Substitutions in a minibinder against the Clp protease proteolytic subunit

The starting design was a helical minibinder of 73 residues, modelled with its first and third helices against the ATP-dependent Clp protease proteolytic subunit of Caldanaerobacter subterraneus subsp. tengcongensis. All structures and binding effects described here were computed, not observed experimentally.

Target sequence: MSLVPIVVEQTNRGERAYDIFSRLLKDRIVFLGDEINDTTASLVIAQMLFLEAEDPDKDIWLYINSPGGSITAGLAIYDTMQYIKPDVVTLCVGMAASMAAFLLAAGAKGKRFALPNSEIMIHQPWGGMQGQATDIKIHAERLLRLRDKLERILSENTGQPLEKIKADMERDYFMTAEEAKTYGIIDDILVRHKK

Starting binder: QDIDEIIKQRIFFRSLITLYQAQGLIERFSDSEIEELVDKFSRSGDYRDAVKEAFKNNDIEGFRKILKALRSQ

Predicted starting complex, target first:
């Protein structure tokens, strides 16, 4: 369990103490900084819905530094990003791999970013299971259907042909921020140009 | 009555239950108990602002009180 620092801010009515993520949330920043699972997805989803309720017309920023994780948890985040009214701006900080790269590409068009030294990686979903042969077959077929869905969505979001997506995702496909921009995962790289 | 808003409120409330259970901050509920709580939350509407405020302020005890009130309906 990581420590969550407390931040103190001066307001009109005196000092207020926040955990750092509550303070970032006030600026409409949601941080996906860990493996994607039901818990981290529930937090991201709750934060996005909270922010929409606060102001449905202002952008929400999703900062991503994640190795990926659960396909279904990631799709729940993805679906929420598409369902809410505000644009979701995605920004890769450090790494966006697997389902995290999928979410990076799922940001609002023209609003998908990475910092210059970010690493982006795509690959087909993987998994394993144990059990009776029939159950293994059911789960394998489900995984293949999920793979097909993810490939089609990524093809749409990058503008790359489906056959290229399928080929590139067959193995781990690593990209620099510049390569991810050319690929169509992000729209721009954020740099500071002085001082 | 906006159907999209009702759906978003249900998703929001369910997401908080999932999150707080995983963190050990509330008791664990069965799937059927969660569905009942979500239905009561969305039907009533009375706790919408209170749940939002509890989340905003990280007020877990306030959230627990809301759960208790919904269960007693």
């Amino acid at each position: 369990m990581s420590l969550v620092p407390i931040v103190v801010e001066q307001t009109n009515r005196g000092e207020r103490a926040y955990d750092i993520f509550s303070r970032l949330l006030k600026d409409r920043i949601v941080f996906l900084g860990d493996e994607i699972n039901d818990t981290t997805a529930s937090l991201v989803i709750a934060q996005m819905l909270f922010l929409e309720a606060e102001d449905p017309d202002k952008d929400i920023w999703l900062y991503i530094n994640s190795p990926g994780g659960s396909i279904t948890a990631g799709l729940a985040i993805y679906d929420t990003m598409q369902y809410i009214k505000p644009d979701v701006v995605t920004l890769c900080v450090g790494m966006a791999a697997s389902m995290a790269a999928f979410l990076l590409a799922a940001g609002a068009k023209g609003k998908r970013f990475a910092l210059p030294n970010s690493e982006i990686m795509i690959h087909q979903p993987w998994g394993g299971m144990q059990g009776q042969a029939t159950d293994i077959k059911i789960h394998a077929e489900r995984l293949l259907r999920l793979r097909d869905k993810l490939e089609r969505i990524l093809s749409e979001n990058t503008g790359q042909p489906l056959e290229k997506i399928k080929a590139d995702m067959e193995r781990d496909y690593f990209m620099t921020a510049e390569e991810a921009k050319t690929y169509g995962i992000i729209d721009d790289i954020l740099v500071r140009h002085k001082k | 009555q906006d159907i999209d808003e009702i759906i978003k409120q249900r998703i929001f409330f369910r997401s908080l239950i999932t999150l707080y259970q995983a963190q050990g901050l509330i008791e664990r509920f069965s799937d059927s108990e969660i569905e009942e709580l979500v239905d009561k939350f969305s039907r009533s509407g009375d706790y919408r602002d209170a749940v939002k405020e509890a989340f905003k302020n990280n007020d877990i005890e306030g959230f627990r009180k809301i759960l208790k009130a919904l269960r007693s309906q």

Binder helix 1 lay along a helical stretch of the target from Thr39 to Glu52 and also reached the target's Tyr83. Helix 3 gathered around the target's Phe50, with a salt bridge to nearby Glu54. Each trial was compared with the baseline, meaning the best design up to that point.

Trial 1 combined T18I, E36D, F41M and K52R. Binder Thr18 touched target Ser42, and Lys52 met target Phe50 and Glu54, while the other two had no lasting contact. Together, the substitutions yielded a binder predicted to be equivalent to the baseline, and were not kept. Ile18 stayed on Ser42, and Arg52 added a hydrogen bond to the Phe50 backbone and contact with target Ala53. The contacts did not explain the lack of gain.

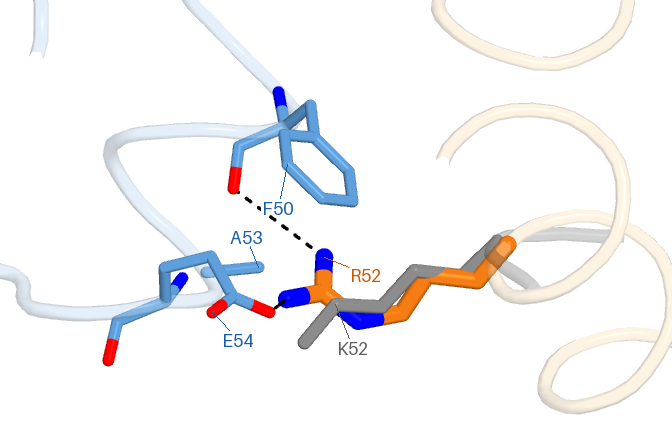
K52R beside target Phe50, Ala53 and Glu54, with the old side chain gray, the new one orange and target residues blue. Throughout, dashed lines are the polar contacts of just the one model drawn; the text counts only contacts that most of the models share.

Trial 2 made K52R alone, replacing the lysine that lay against target Phe50 and paired with Glu54. The complex showed slightly improved predicted binding, and this became the baseline. Arginine kept the salt bridge, reached target Ala53 and hydrogen-bonded to the Phe50 backbone. Its broad guanidinium group probably served the carboxylate and the carbonyl at once.

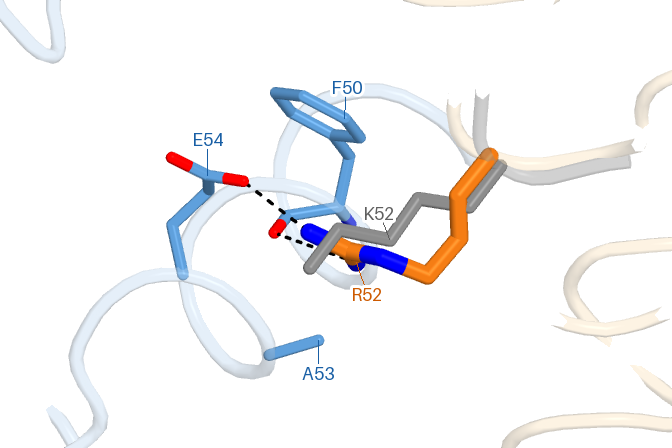
K52R with target Phe50, Ala53 and Glu54.

Trial 3 introduced T18I and L19A in helix 1, where threonine touched target Ser42 and leucine touched Leu43. With both installed, the binder was predicted to be equivalent, so the baseline stood. Each new residue kept its partner, and binder Ser15 and Leu16 reached target Ala46, although Arg52 lost its backbone hydrogen bond. Leucine's bulk appeared dispensable at position 19.

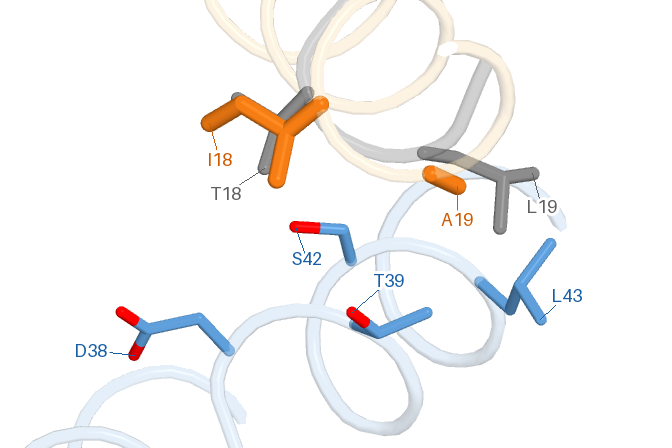
L19A and T18I with target Asp38, Thr39, Ser42 and Leu43.

Trial 4 paired K8W with N57E. Binder Lys8 lay across target Leu49 and Tyr83 and formed a salt bridge with Glu52, while Asn57 hydrogen-bonded to target Arg16. The variant was predicted to engage the target far less strongly than the baseline and was dropped. It could not be placed reliably, leaving no contacts to read. Trading a salt bridge for a bulky indole was a plausible cause, but N57E could have contributed.

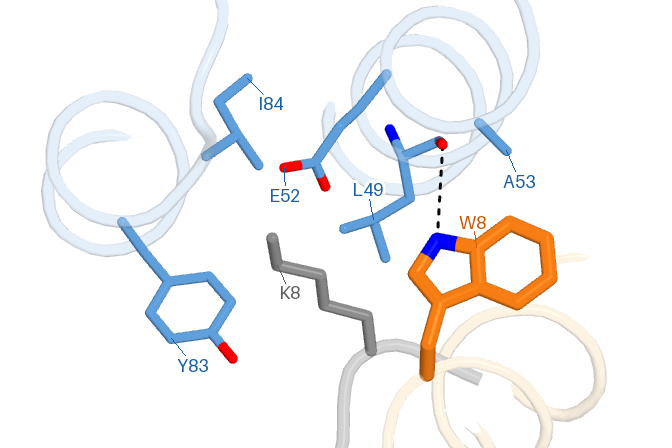
K8W with target Leu49, Glu52, Ala53, Tyr83 and Ile84.

Trial 5 made L19S, at the leucine resting on target Leu43. This yielded a much looser binder in the prediction and was discarded. Serine only grazed target Thr39, Ser42 and Leu43, and binder Arg52 lost its hold on target Phe50 and Ala53. Since alanine had been tolerated, the likely problem was a polar hydroxyl beside Leu43 rather than small size.

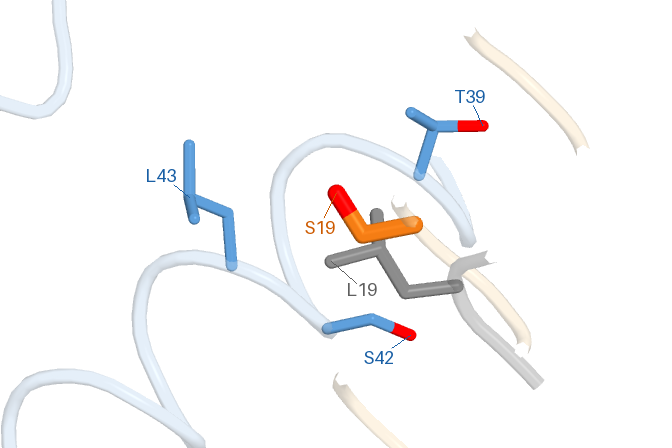
L19S with target Thr39, Ser42 and Leu43.

Trial 6 placed N58Q in a binder loop, where asparagine just brushed target Asp19. Following the substitution, computed binding was essentially unchanged, and asparagine stayed. Glutamine hydrogen-bonded to target Asp19 and Ser22, but such bonds may scarcely repay the cost of displacing water and ordering a longer side chain.

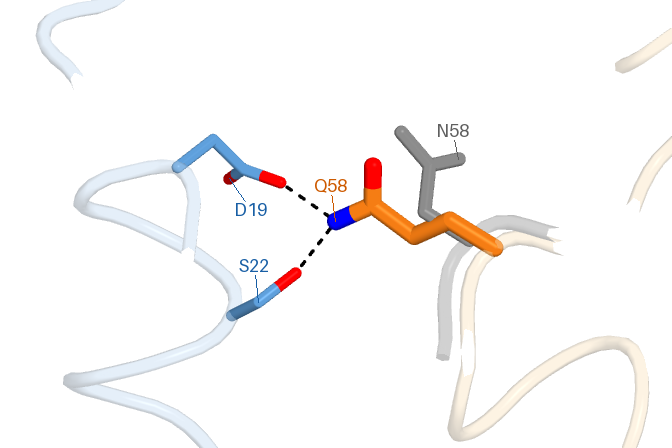
N58Q with target Asp19 and Ser22.

Trial 7 combined I11L and A22G in helix 1, where Ile11 touched target Leu49 and Ala22 touched target Thr39. With these installed, the binder was predicted to be superior, and both were carried forward. Leu11 spanned target Ile45 and Leu49, Gly22 all but left Thr39, and binder Thr18 reached target Asp38. Leucine's branching may have fitted the hydrophobic patch better, although neither substitution was tested alone.

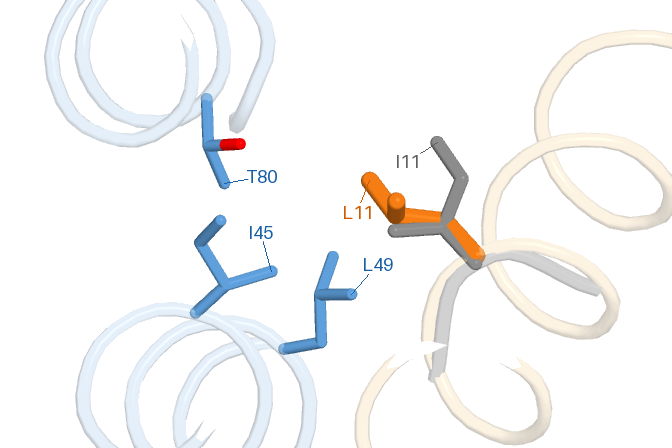
I11L with target Ile45, Leu49 and Thr80.

Trial 8 made K8I and F12V, replacing the lysine paired with target Glu52 and the phenylalanine covering target Ala46 and Leu49. The variant's predicted engagement was far weaker than the baseline's, and it was rejected. No dependable binding arrangement emerged. Both variants lacking Lys8 had now behaved this way, suggesting that it mattered, though the lost aromatic ring could also explain this result.

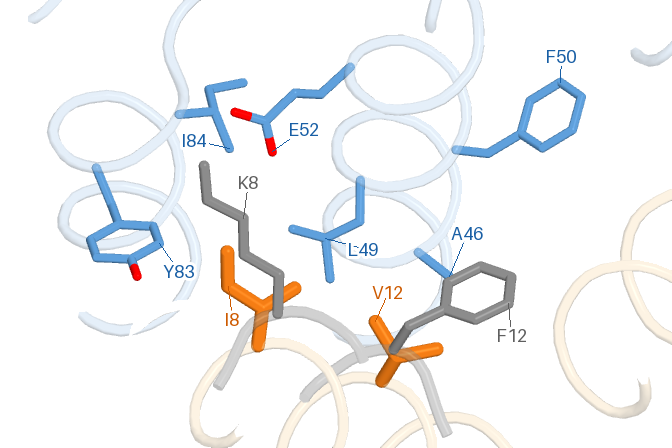
K8I and F12V with target Ala46, Leu49, Phe50, Glu52 and Tyr83.

Trial 9 joined the reversion R52K to N58G. Arginine contacted target Phe50, Ala53 and Glu54, while asparagine skimmed target Asp19. The pair yielded a slightly looser predicted binder and was not retained. Lysine kept Phe50 and the salt bridge but packed less widely, and glycine made no steady contact. This agreed with a small advantage for arginine, though a more flexible loop may also have cost something.

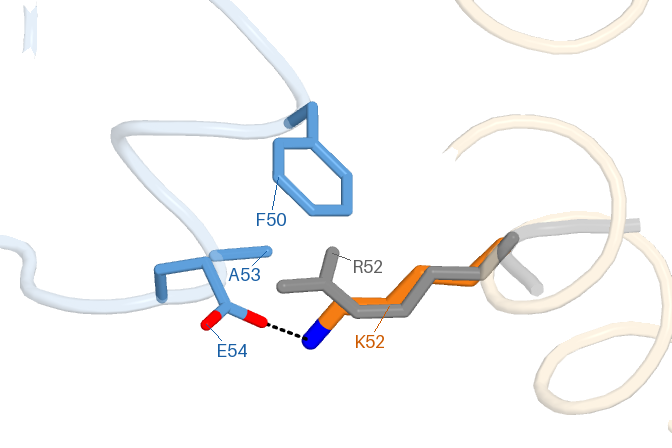
R52K with target Phe50, Ala53 and Glu54.

Trial 10 tested S15N, at a helix 1 serine facing target Ser42. Afterwards the complex showed about the same predicted binding, and the baseline remained. Asparagine hydrogen-bonded to Ser42 and reached target Ile45, but binder Leu11 came away from Ile45 and Leu49. The new bond seemed to be offset by lost packing one turn away.

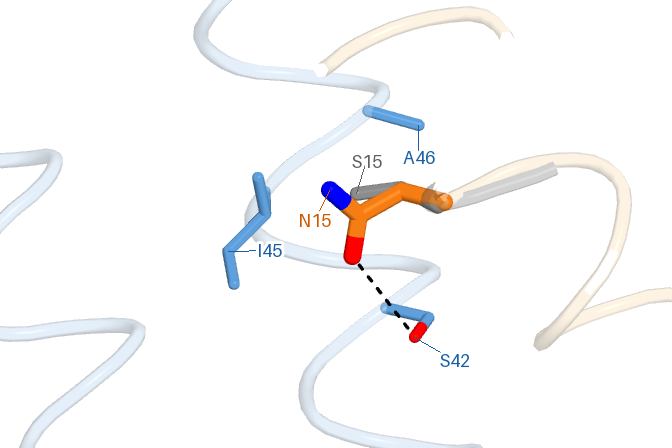
S15N with target Ser42, Ile45 and Ala46.

Trial 11 brought together D2S, L19A, E36D and I66V. Of the old residues only Leu19, against target Leu43, made steady contact. With all four installed, the binder was predicted to be slightly superior and became the baseline. Ala19 touched target Ser42 and Leu43, binder Ser15 and Leu16 reached target Ala46, and binder Phe55 met target Leu25. Alanine may have let the helix settle closer, but it had brought no gain in trial 3, and the three substitutions outside the interface may have contributed.

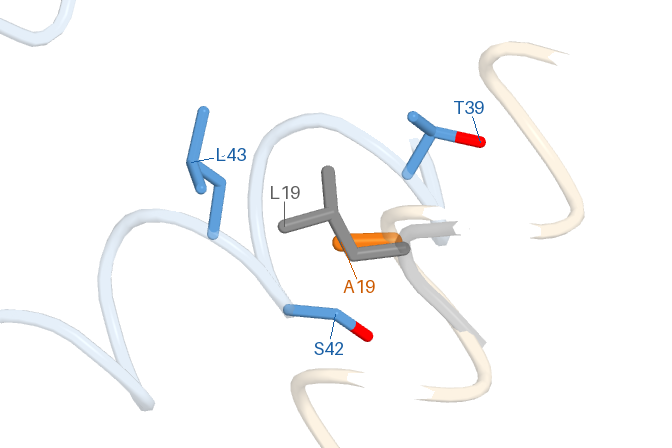
L19A with target Thr39, Ser42 and Leu43.

Trial 12 made T18A and K56Q, at residues touching target Ser42 and Phe50 respectively. The variant was computed to engage about as strongly as the baseline and was set aside. Ala18 hardly reached Ser42, while Gln56 kept Phe50 and added a backbone hydrogen bond with target Ser22. Either small effects cancelled or neither original side chain was critical.

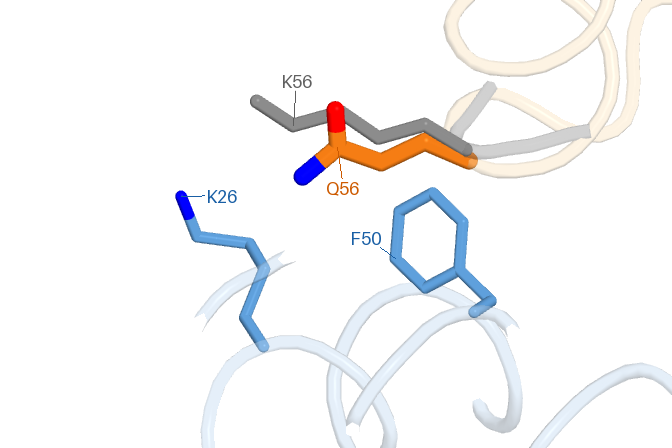
K56Q with target Lys26 and Phe50.

Trial 13 applied R52K alone, where arginine now lay on target Phe50 and paired with Glu54. It yielded a binder of equivalent predicted strength, and arginine was kept. Lysine lost the salt bridge and only brushed target Phe50 and Ala53, while binder Asp4 and Lys8 gained packing on target Tyr83 and Ile84 respectively. Arginine's advantage thus looked small and dependent on the surrounding sequence.

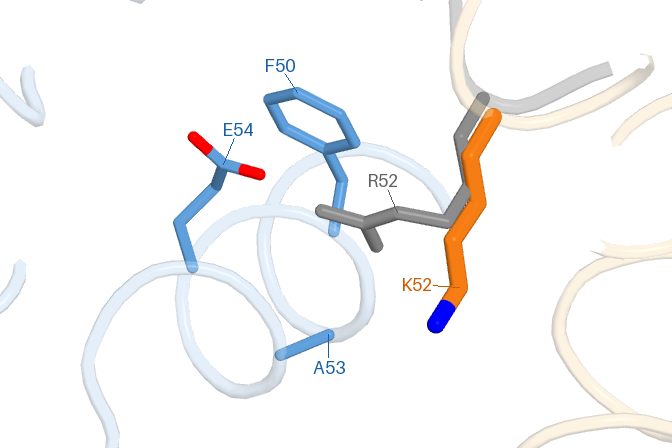
R52K with target Phe50, Ala53 and Glu54.

Trial 14 combined I7V and S15Y. Binder Ile7 rested on target Tyr83, and Ser15 on target Ser42 and Ala46. Following these substitutions, modelled binding was impaired, and neither was kept. Valine still touched Tyr83 and Tyr15 met target Ser42 and Ile45, but binder Leu11 and Leu16 lost their packing. As with asparagine, a larger residue at 15 apparently displaced Leu11, although valine's share was not isolated.

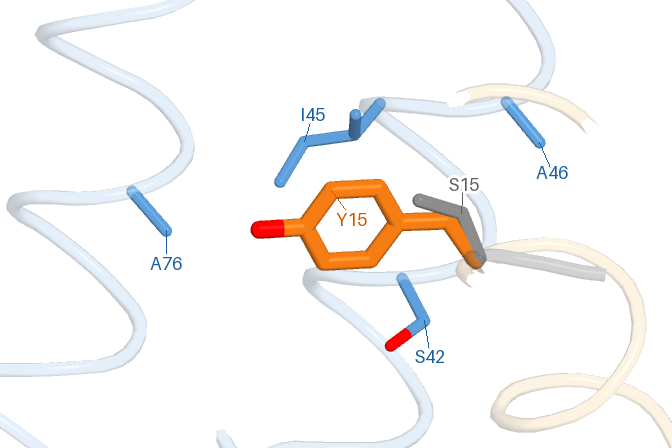
S15Y with target Ser42, Ile45, Ala46 and Ala76.

Trial 15 made T18I by itself, at the threonine against target Ser42. With it installed, the binder was predicted to be slightly superior, and it became the baseline. Isoleucine covered both Asp38 and Ser42 of the target, probably by offering more nonpolar surface. So modest a benefit could have been masked by the accompanying substitutions in trials 1 and 3, or have depended on changes adopted since.

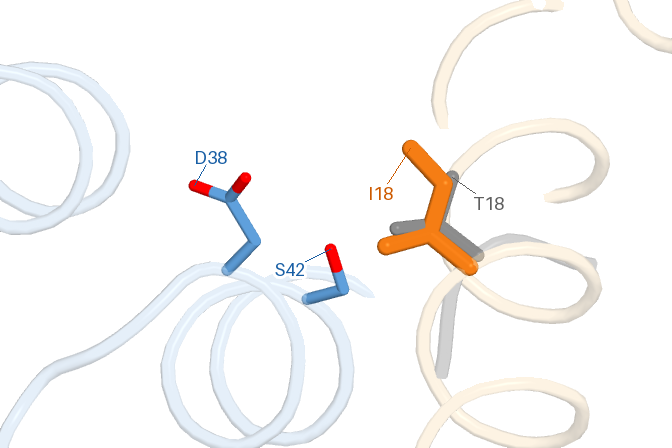
T18I with target Asp38 and Ser42.

Trial 16 introduced S15Y, I18N, R52I and N57Q. On the target, the serine touched Ser42, Ile45 and Ala46, the isoleucine Asp38 and Ser42, the arginine Phe50, Ala53 and Glu54, and the asparagine Arg16. The variant was predicted to engage less strongly than the baseline and was dropped. Gln57 preserved the bond to Arg16, but Asn18 made only glancing contact and Ile52 could form no salt bridge. With Tyr15 present, binder Leu11 again left target Ile45 and Leu49. Any of these losses could have contributed.

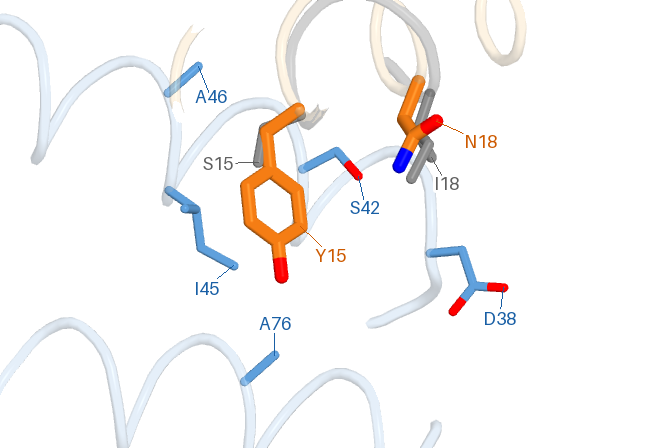
S15Y and I18N with target Asp38, Ser42, Ile45 and Ala46.

The best design was therefore that of trial 15, carrying D2S, I11L, T18I, L19A, A22G, E36D, K52R and I66V. It was predicted to bind far better than the starting design, with a confidently modelled interface.

Final binder: QSIDEIIKQRLFFRSLIIAYQGQGLIERFSDSEIEDLVDKFSRSGDYRDAVREAFKNNDIEGFRKVLKALRSQ

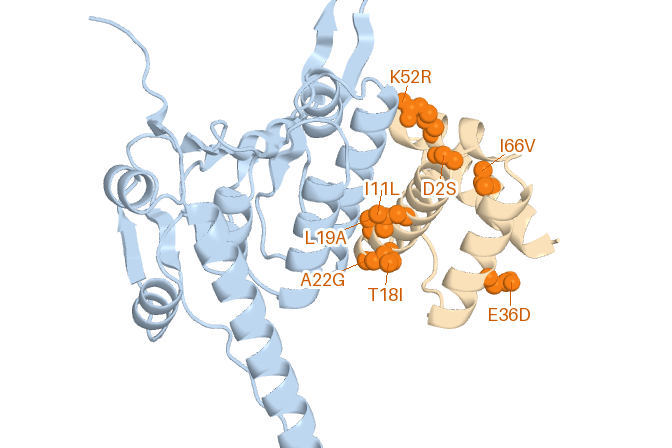
The whole final complex, with the target pale blue, the binder pale orange and side chains that differ from the start as orange spheres.

Against this target, the predictions favored a closely fitting, largely nonpolar face on binder helix 1. It had Leu11 on target Ile45 and Leu49, Phe12 on target Ala46, Leu49 and Phe50, and Ile18 on target Asp38 and Ser42, with a small serine at 15 and a nonpolar alanine at 19. At one end, binder Asp4 and Ile7 held target Tyr83, and Lys8 paired with target Glu52. On helix 3, Arg52, Phe55 and Lys56 surrounded target Phe50, with arginine at most mildly preferred to lysine beside target Glu54. Extra hydrogen bonds from binder positions 15 and 58 brought no predicted gain. The predictions argued against serine at 19 and, with less certainty because other substitutions came along, against tyrosine at 15 or replacing Lys8 or Phe12.